Biochemist: The target is the bacterial ascorbate-specific PTS system EIIA component.

Target sequence: MLLTQMLDAGHVNFKERCADWQSAIRAGCEPLVASGAVDAAYADEIIASIEQYGPYIVIAPDIAMPHAQGNTTNVHQTAVSFMKVHKAVAFAADDRNKDARLFFTLASQNHEQHLENMSMLATMLDNEALIAELLTAQNNDDLRSIAAKFGI

Starting binder: RKYSKIFLRAFPLAVFYFKQNGISPNDDEFKKILKKLAKKSLGDDFDEEEYEELLEKAAKAKTFEEIEKVLQ

Backbone model:
């Protein structure tokens, strides 16, 4: 019920486009900042990690799973948020396999909860029919229909 | 194919996450959590000896790309 939980918590947003991948990371954190799940600086931690290690958070074509390392004071509630950006965001200028339109931002208070949420997301995102429908979603009502259809 | 799509996505991220947090690959909790993930992801394809060799190689890798290559 992960998508339903995100919708109920208001941890969902849509963007037509983002200026760059840094802006996309910040935009993906906006619902979590608004709900108080994370401080605004959480996005800075994620950006710093990507700058240090490369775009490892792009886990498949079109799909990013932004997260920071653990034990941060910037996370107050374990949560996941979903953002769709209609225009693909480039994480690597020379590699379209590192473009993303679907962003699942993970904020975790401990390592066990992080891995549980990561495992649930990986399982959910292994469904190609689901990914195809998420890529067509335009609003929260579309996401509600998708969540009901896939039992998530 | 030997490894599921779930495992191919989750395992490198999990290993890299622990490395980023400075957690030893010999840490009992790390091993327990990661093995549980592997068993869940691989089901009947899970093999103890293969998994232990995989973990040993992944633990030595320095970069995310190197961890991914262990699964190739």
């Amino acid at each position: 019920m992960l998508l339903t939980q995100m919708l109920d918590a208001g941890h969902v947003n849509f963007k037509e486009r983002c200026a760059d991948w840094q802006s996309a990371i910040r935009a993906g954190c906006e619902p979590l900042v608004a709900s108080g799940a994370v401080d605004a600086a959480y996005a800075d931690e994620i950006i710093a990690s990507i700058e240090q290690y490369g775009p490892y958070i792009v886990i498949a074509p079109d799909i990013a799973m932004p997260h920071a390392q653990g034990n941060t004071t910037n996370v107050h509630q374990t949560a996941v948020s979903f953002m769709k950006v209609h225009k693909a965001v480039a994480f690597a200028a020379d590699d379209r396999n590192k473009d993303a339109r679907l962003f699942f931002t993970l904020a975790s208070q401990n390592h066990e909860q992080h891995l549980e949420n990561m495992s649930m997301l990986a399982t959910m995102l292994d469904n190609e029919a689901l990914i195809a429908e998420l890529l067509t979603a335009q609003n929260n009502d579309d996401l509600r229909s998708i969540a009901a259809k896939f039992g998530i | 194919r030997k490894y599921s799509k779930i495992f191919l996505r989750a395992f490198p991220l999990a290993v890299f996450y622990f490395k980023q947090n400075g957690i030893s690959p010999n840490d009992d909790e790390f091993k327990k959590i990661l093995k549980k993930l592997a068993k869940k992801s691989l089901g009947d394809d899970f093999d103890e000896e293969e998994y232990e060799e995989l973990l040993e190689k992944a633990a030595k890798a320095k970069t995310f790309e190197e961890i991914e290559k262990v699964l190739q």

Structural biologist: All the structures and binding changes here are computed, and none has been confirmed by measurement.

Biochemist: The first variant makes two replacements in binder helix 2, E29K and I33L. E29 has no lasting target contact, while I33 rests on the target's L115. What happens?

Structural biologist: The pair is predicted to boost binding and becomes the current lead. L33 meets the target's E112, and K29 makes no steady contact. Removing a negative charge near E112 may help, but neither replacement can be credited alone.

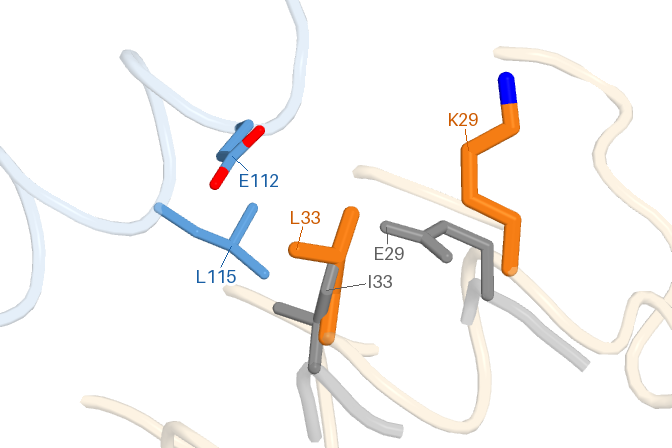
E29K and I33L near target E112 and L115, with old side chains gray, new ones orange and target residues blue. The close-ups each come from a single predicted structure, whose polar contacts are dashed; the description keeps to bonds found in a majority of the models.

Biochemist: What about S41R, where the helix 2 serine has no stable partner on the target?

Structural biologist: It is computed to be unfavorable. R41 forms a salt bridge with target D126, but binder K5, I6 and R9 lose contacts nearby. Fitting the long arginine may disturb helix 1.

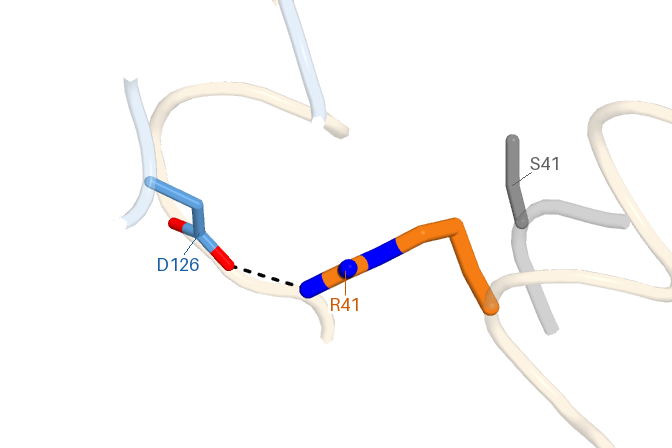
S41R with target D126.

Biochemist: Binder F16, in helix 1, lies against target Y53 and Y56. How does F16Y fare?

Structural biologist: It is predicted to diminish binding. Y16 only grazes target Y53 and Q69, suggesting that the added hydroxyl unseats the ring from its aromatic neighbors.

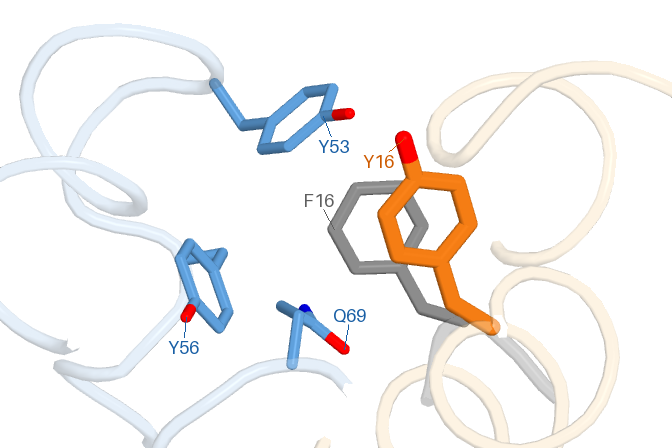
F16Y with target Y53, Y56 and Q69.

Biochemist: And L13S with F64E? Binder L13 contacts target I59 and M118, and F64, in helix 4, contacts target Y56.

Structural biologist: Together they are computed to be strongly unfavorable. E64 still reaches Y56, but S13 only brushes the target's Y56, H67 and M118. Lost hydrophobic burial is a likely cause, though the two effects can't be separated.

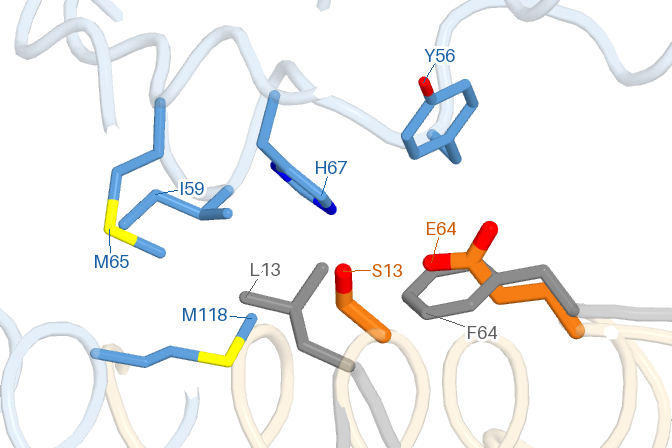
L13S and F64E with target Y56, I59, H67 and M118.

Biochemist: Binder Q20 hydrogen-bonds to target S49 and Y56 and sits against Y53 and Q69. What does Q20E do?

Structural biologist: The prediction is diminished binding. E20 keeps that packing and hydrogen-bonds to Y53, but loses the original bonds. A neutral amide, able to both donate and accept, probably suits this site better than a carboxylate.

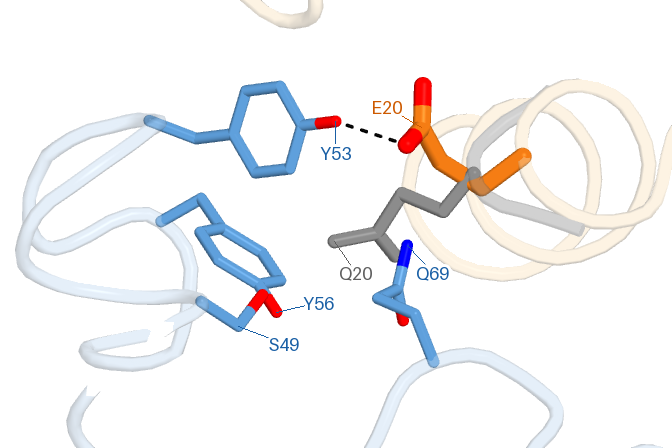
Q20E with target S49, Y53, Y56 and Q69.

Biochemist: Suppose F64K replaces the binder ring that touches target Y56.

Structural biologist: That is computed to be unfavorable. K64 still touches Y56, but a flexible, charged chain presumably covers it less well than phenylalanine.

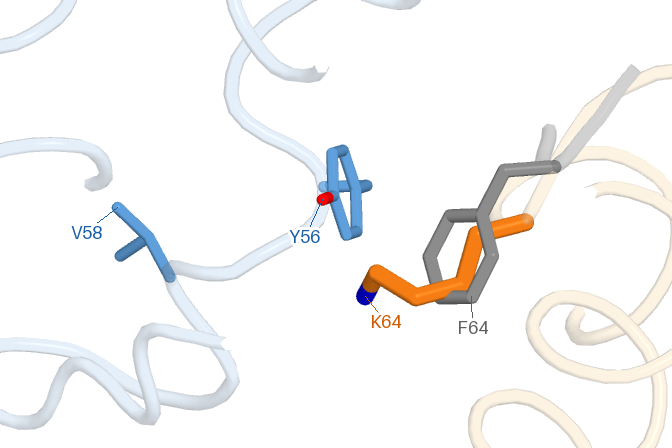
F64K with target Y56 and V58.

Biochemist: Binder Y17 nestles among target Q69, H111, H114 and L115, with a hydrogen bond to H111. What about Y17L?

Structural biologist: It is predicted to diminish binding sharply. L17 reaches only target H114 and M118, and the hydrogen bond is gone. The site appears to need tyrosine's reach and polar tip.

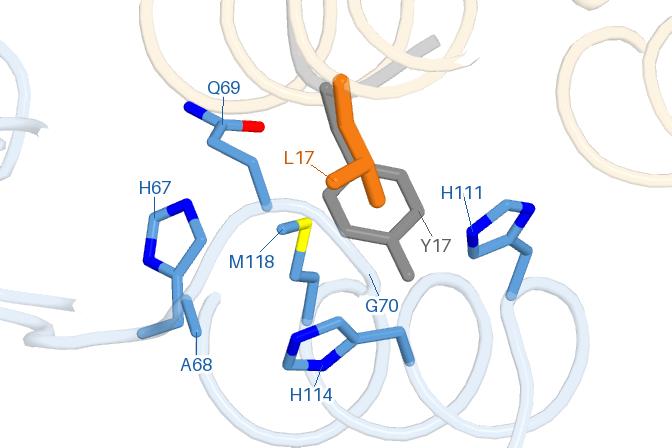
Y17L with target Q69, H111, H114 and M118.

Biochemist: In the current lead, binder R9 hydrogen-bonds to the backbone of target L125. How does R9Q compare?

Structural biologist: It comes out unfavorable in the predictions. Q9 leans on target I59 without that bond, perhaps because glutamine is too short to make it.

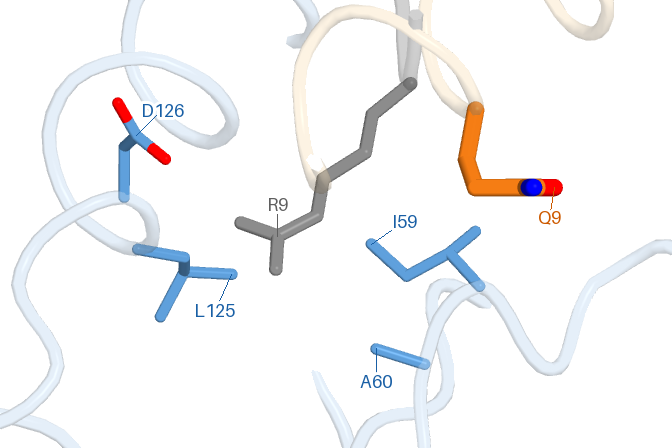
R9Q with target I59, L125 and D126.

Biochemist: What of V70A, where the binder's helix 4 valine makes no regular target contact?

Structural biologist: It is predicted to diminish binding. A70 has no steady contact either, so direct contacts don't explain this. The valine may support the binder's own fold.

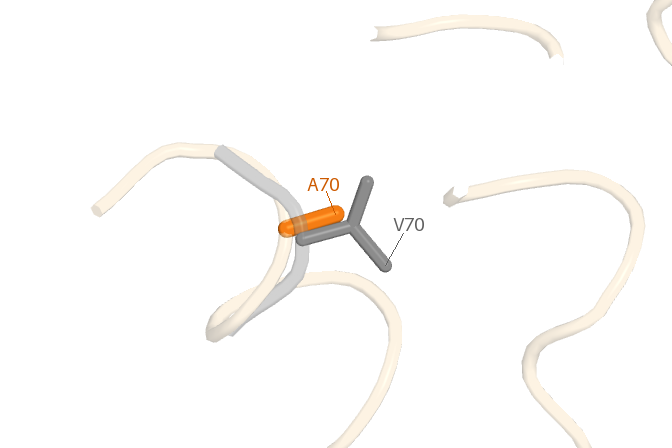
V70A, with no target residue close enough to draw.

Biochemist: Now take I6L with R9F in helix 1. I6 touches target A122, T123 and D126, and R9 has its backbone bond to L125.

Structural biologist: The combination is computed to be unfavorable. L6 loses D126, while F9 settles against target I59, M65 and A122. The new hydrophobic contacts may not repay the lost hydrogen bond, but either replacement could be responsible.

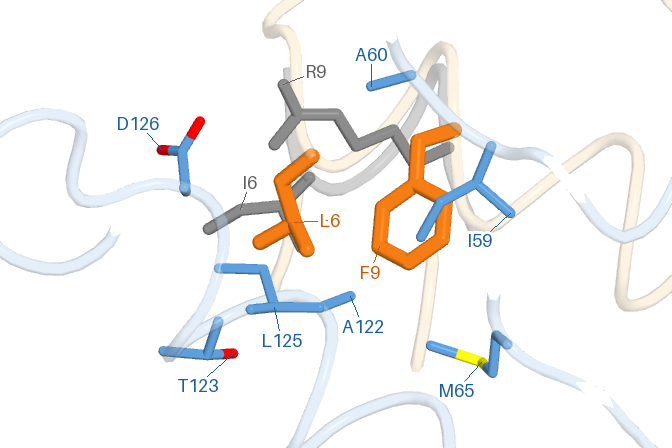
I6L and R9F with target I59, M65, A122, T123, L125 and D126.

Biochemist: Binder F18 rests against target H111 and L115. What does F18I bring?

Structural biologist: A predicted boost in binding, making this the current lead. I18 keeps only L115. Further along, binder S4 hydrogen-bonds to target D126, I6 meets L125, and R9 shifts its backbone bond to V58. The smaller side chain may let helix 1 seat better, though some of these shifts also appear in unfavorable variants.

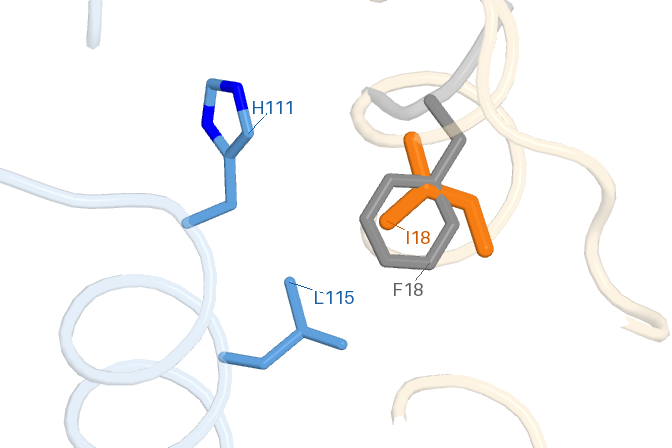
F18I with target H111 and L115.

Biochemist: Binder K5 now just skims target I59 and D126. And K5Q?

Structural biologist: Predicted binding is essentially unchanged, so the lead keeps K5. Q5 has no steady contact, which suggests the lysine contributes little here.

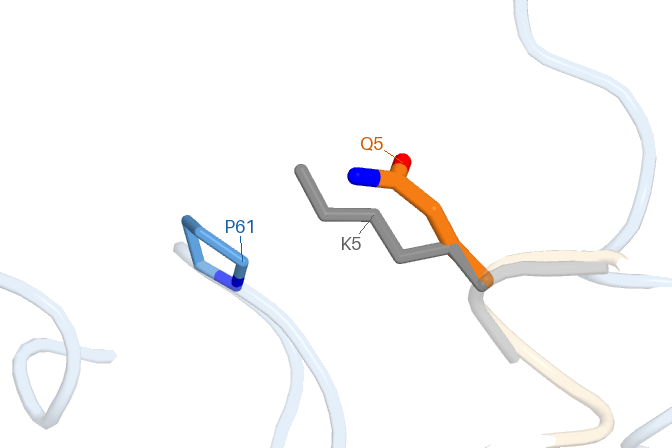
K5Q with target P61.

Biochemist: Binder F30, in helix 2, covers target H111, E112 and L115. What happens with F30K?

Structural biologist: It is computed to be highly unfavorable. K30 retains only H111 and forms no salt bridge with E112, while binder S4, I6 and R9 lose contacts. The ring probably both covers this patch and helps position the helices.

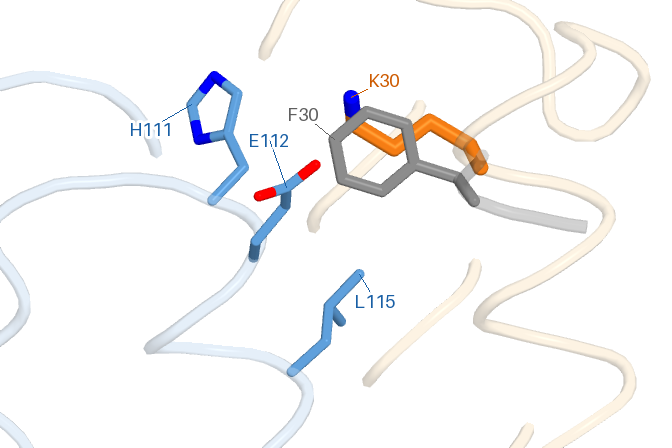
F30K with target H111, E112 and L115.

Biochemist: On the same helix, L37 touches target S119. How about L37F?

Structural biologist: This replacement is predicted to boost binding and joins the current lead. F37 spans target M118, S119 and A122. The larger ring likely fills space along the target helix that leucine leaves open.

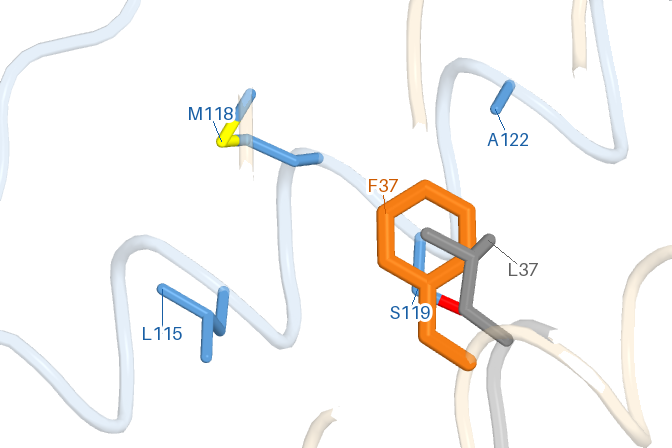
L37F with target M118, S119 and A122.

Biochemist: Binder I6 now fits against target I59, A122, L125 and D126. What does I6L do alone?

Structural biologist: It is computed to be unfavorable. L6 has the same partners, but binder R9 loses a bond to the backbone of target Y56, and F30 loses target E112. Isoleucine's branching may fit better, although the contacts offer little explanation.

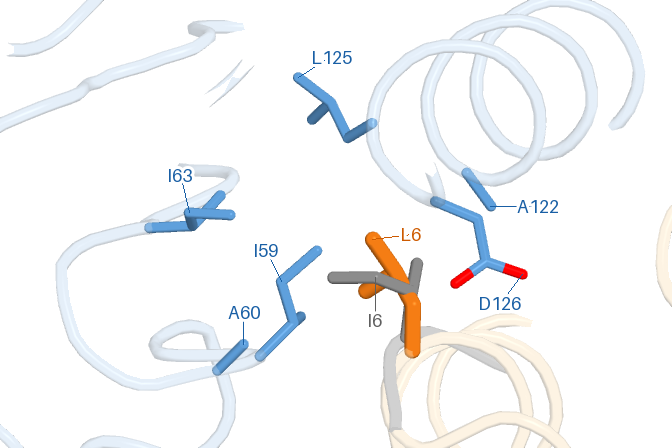
I6L with target I59, A122, L125 and D126.

Biochemist: And I6L together with S41R? I6 has those same neighbors, and binder S41 lightly brushes target T123.

Structural biologist: Predicted binding is greatly diminished. L6 keeps its partners and R41 hydrogen-bonds to T123, but binder Y17 loses target L115 and F30 loses E112. The arginine seems to add to the leucine's cost.

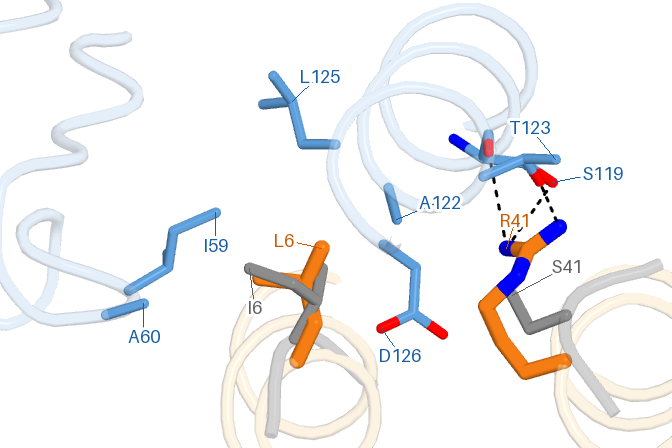
I6L and S41R with target I59, A122, T123, L125 and D126.

Biochemist: What if F30Y adds a hydroxyl to the binder ring over target H111, E112 and L115?

Structural biologist: The computed effect is about neutral, and F30 stays. Y30 keeps H111 and L115 but not E112. Given the lysine result, the aromatic ring seems to be what counts.

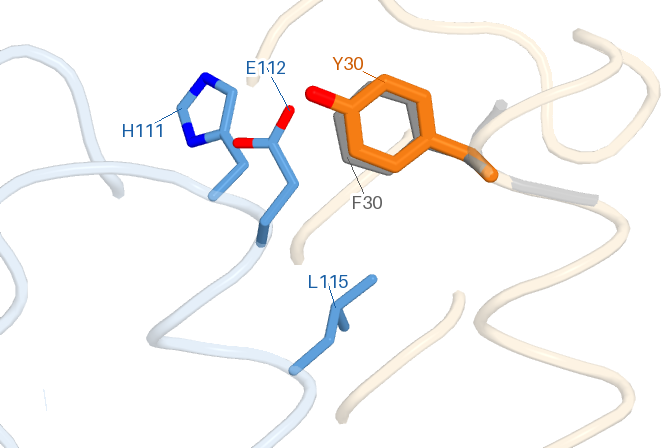
F30Y with target H111, E112 and L115.

Biochemist: How does S41R alone fare in the current lead, where the serine only grazes target T123?

Structural biologist: Again it is computed to be unfavorable. R41 touches T123 and forms a salt bridge with target D126, yet binder Y17 and F30 lose contacts. Wherever it appears, this arginine seems to gain locally at a cost elsewhere.

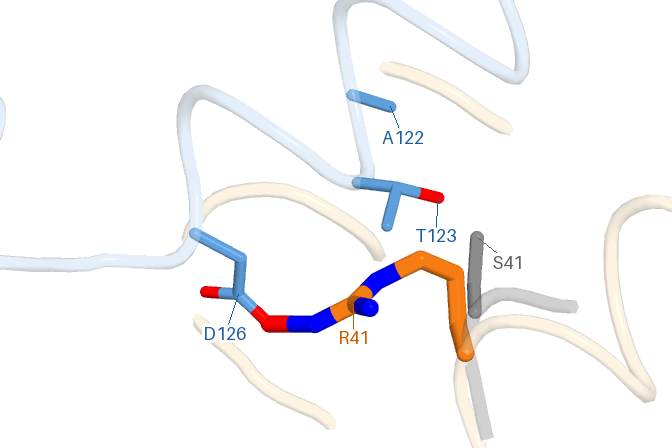
S41R with target T123 and D126.

Biochemist: Binder L13 now sits among target Y56, H67 and M118. What about L13F?

Structural biologist: It is predicted to diminish binding. F13 keeps those partners and adds target I57, but binder I6 loses target I59 and F16 loses Y56. The ring may be bulky enough to push its neighbors away.

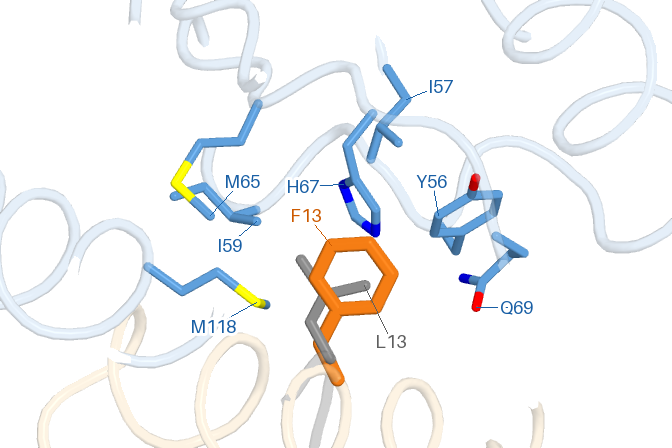
L13F with target Y56, I57, H67 and M118.

Biochemist: Which design is best overall?

Structural biologist: The one carrying F18I, E29K, I33L and L37F. It is predicted to bind far better than the start, with a confidently modelled interface in which K29 now forms a salt bridge with target E112.

Final binder: RKYSKIFLRAFPLAVFYIKQNGISPNDDKFKKLLKKFAKKSLGDDFDEEEYEELLEKAAKAKTFEEIEKVLQ

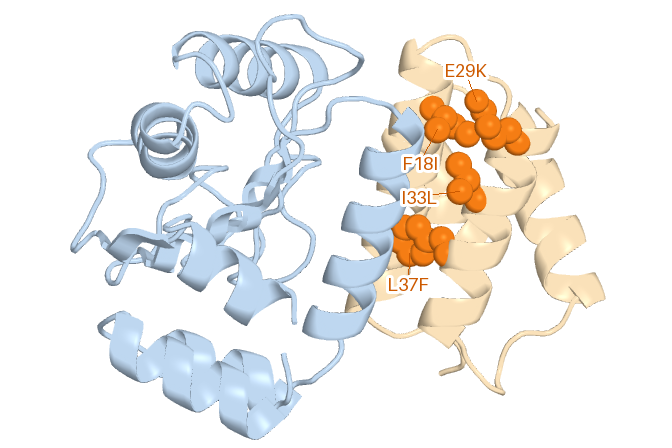
The final complex, with the target pale blue, the binder pale orange and the changed side chains as orange spheres.

Biochemist: So what does this target want from a binder?

Structural biologist: The predictions favor well-fitted hydrophobic side chains along the target helix from H111 to L125. On the binder, that means isoleucine at 6, the compact isoleucine at 18, an aromatic ring at 30 and phenylalanine at 37, with K29 and L33 favored as a pair beside target E112. Around target Y53 and Y56, they favor a medium-sized leucine at binder position 13 and phenylalanines at 16 and 64.

The favored polar contacts come from binder Y17 to target H111, R9 to the target backbone, and a neutral Q20 near target Y53. Binder position 5 tolerates glutamine, while valine is preferred over alanine at 70 despite having no steady target contact.

The predictions argue against charges at 20, 30 and 64, shortening 9 or 17, enlarging 13 or 16, and arginine at 41. A new salt bridge or extra contact is not enough when the rest of the modelled interface loosens around it.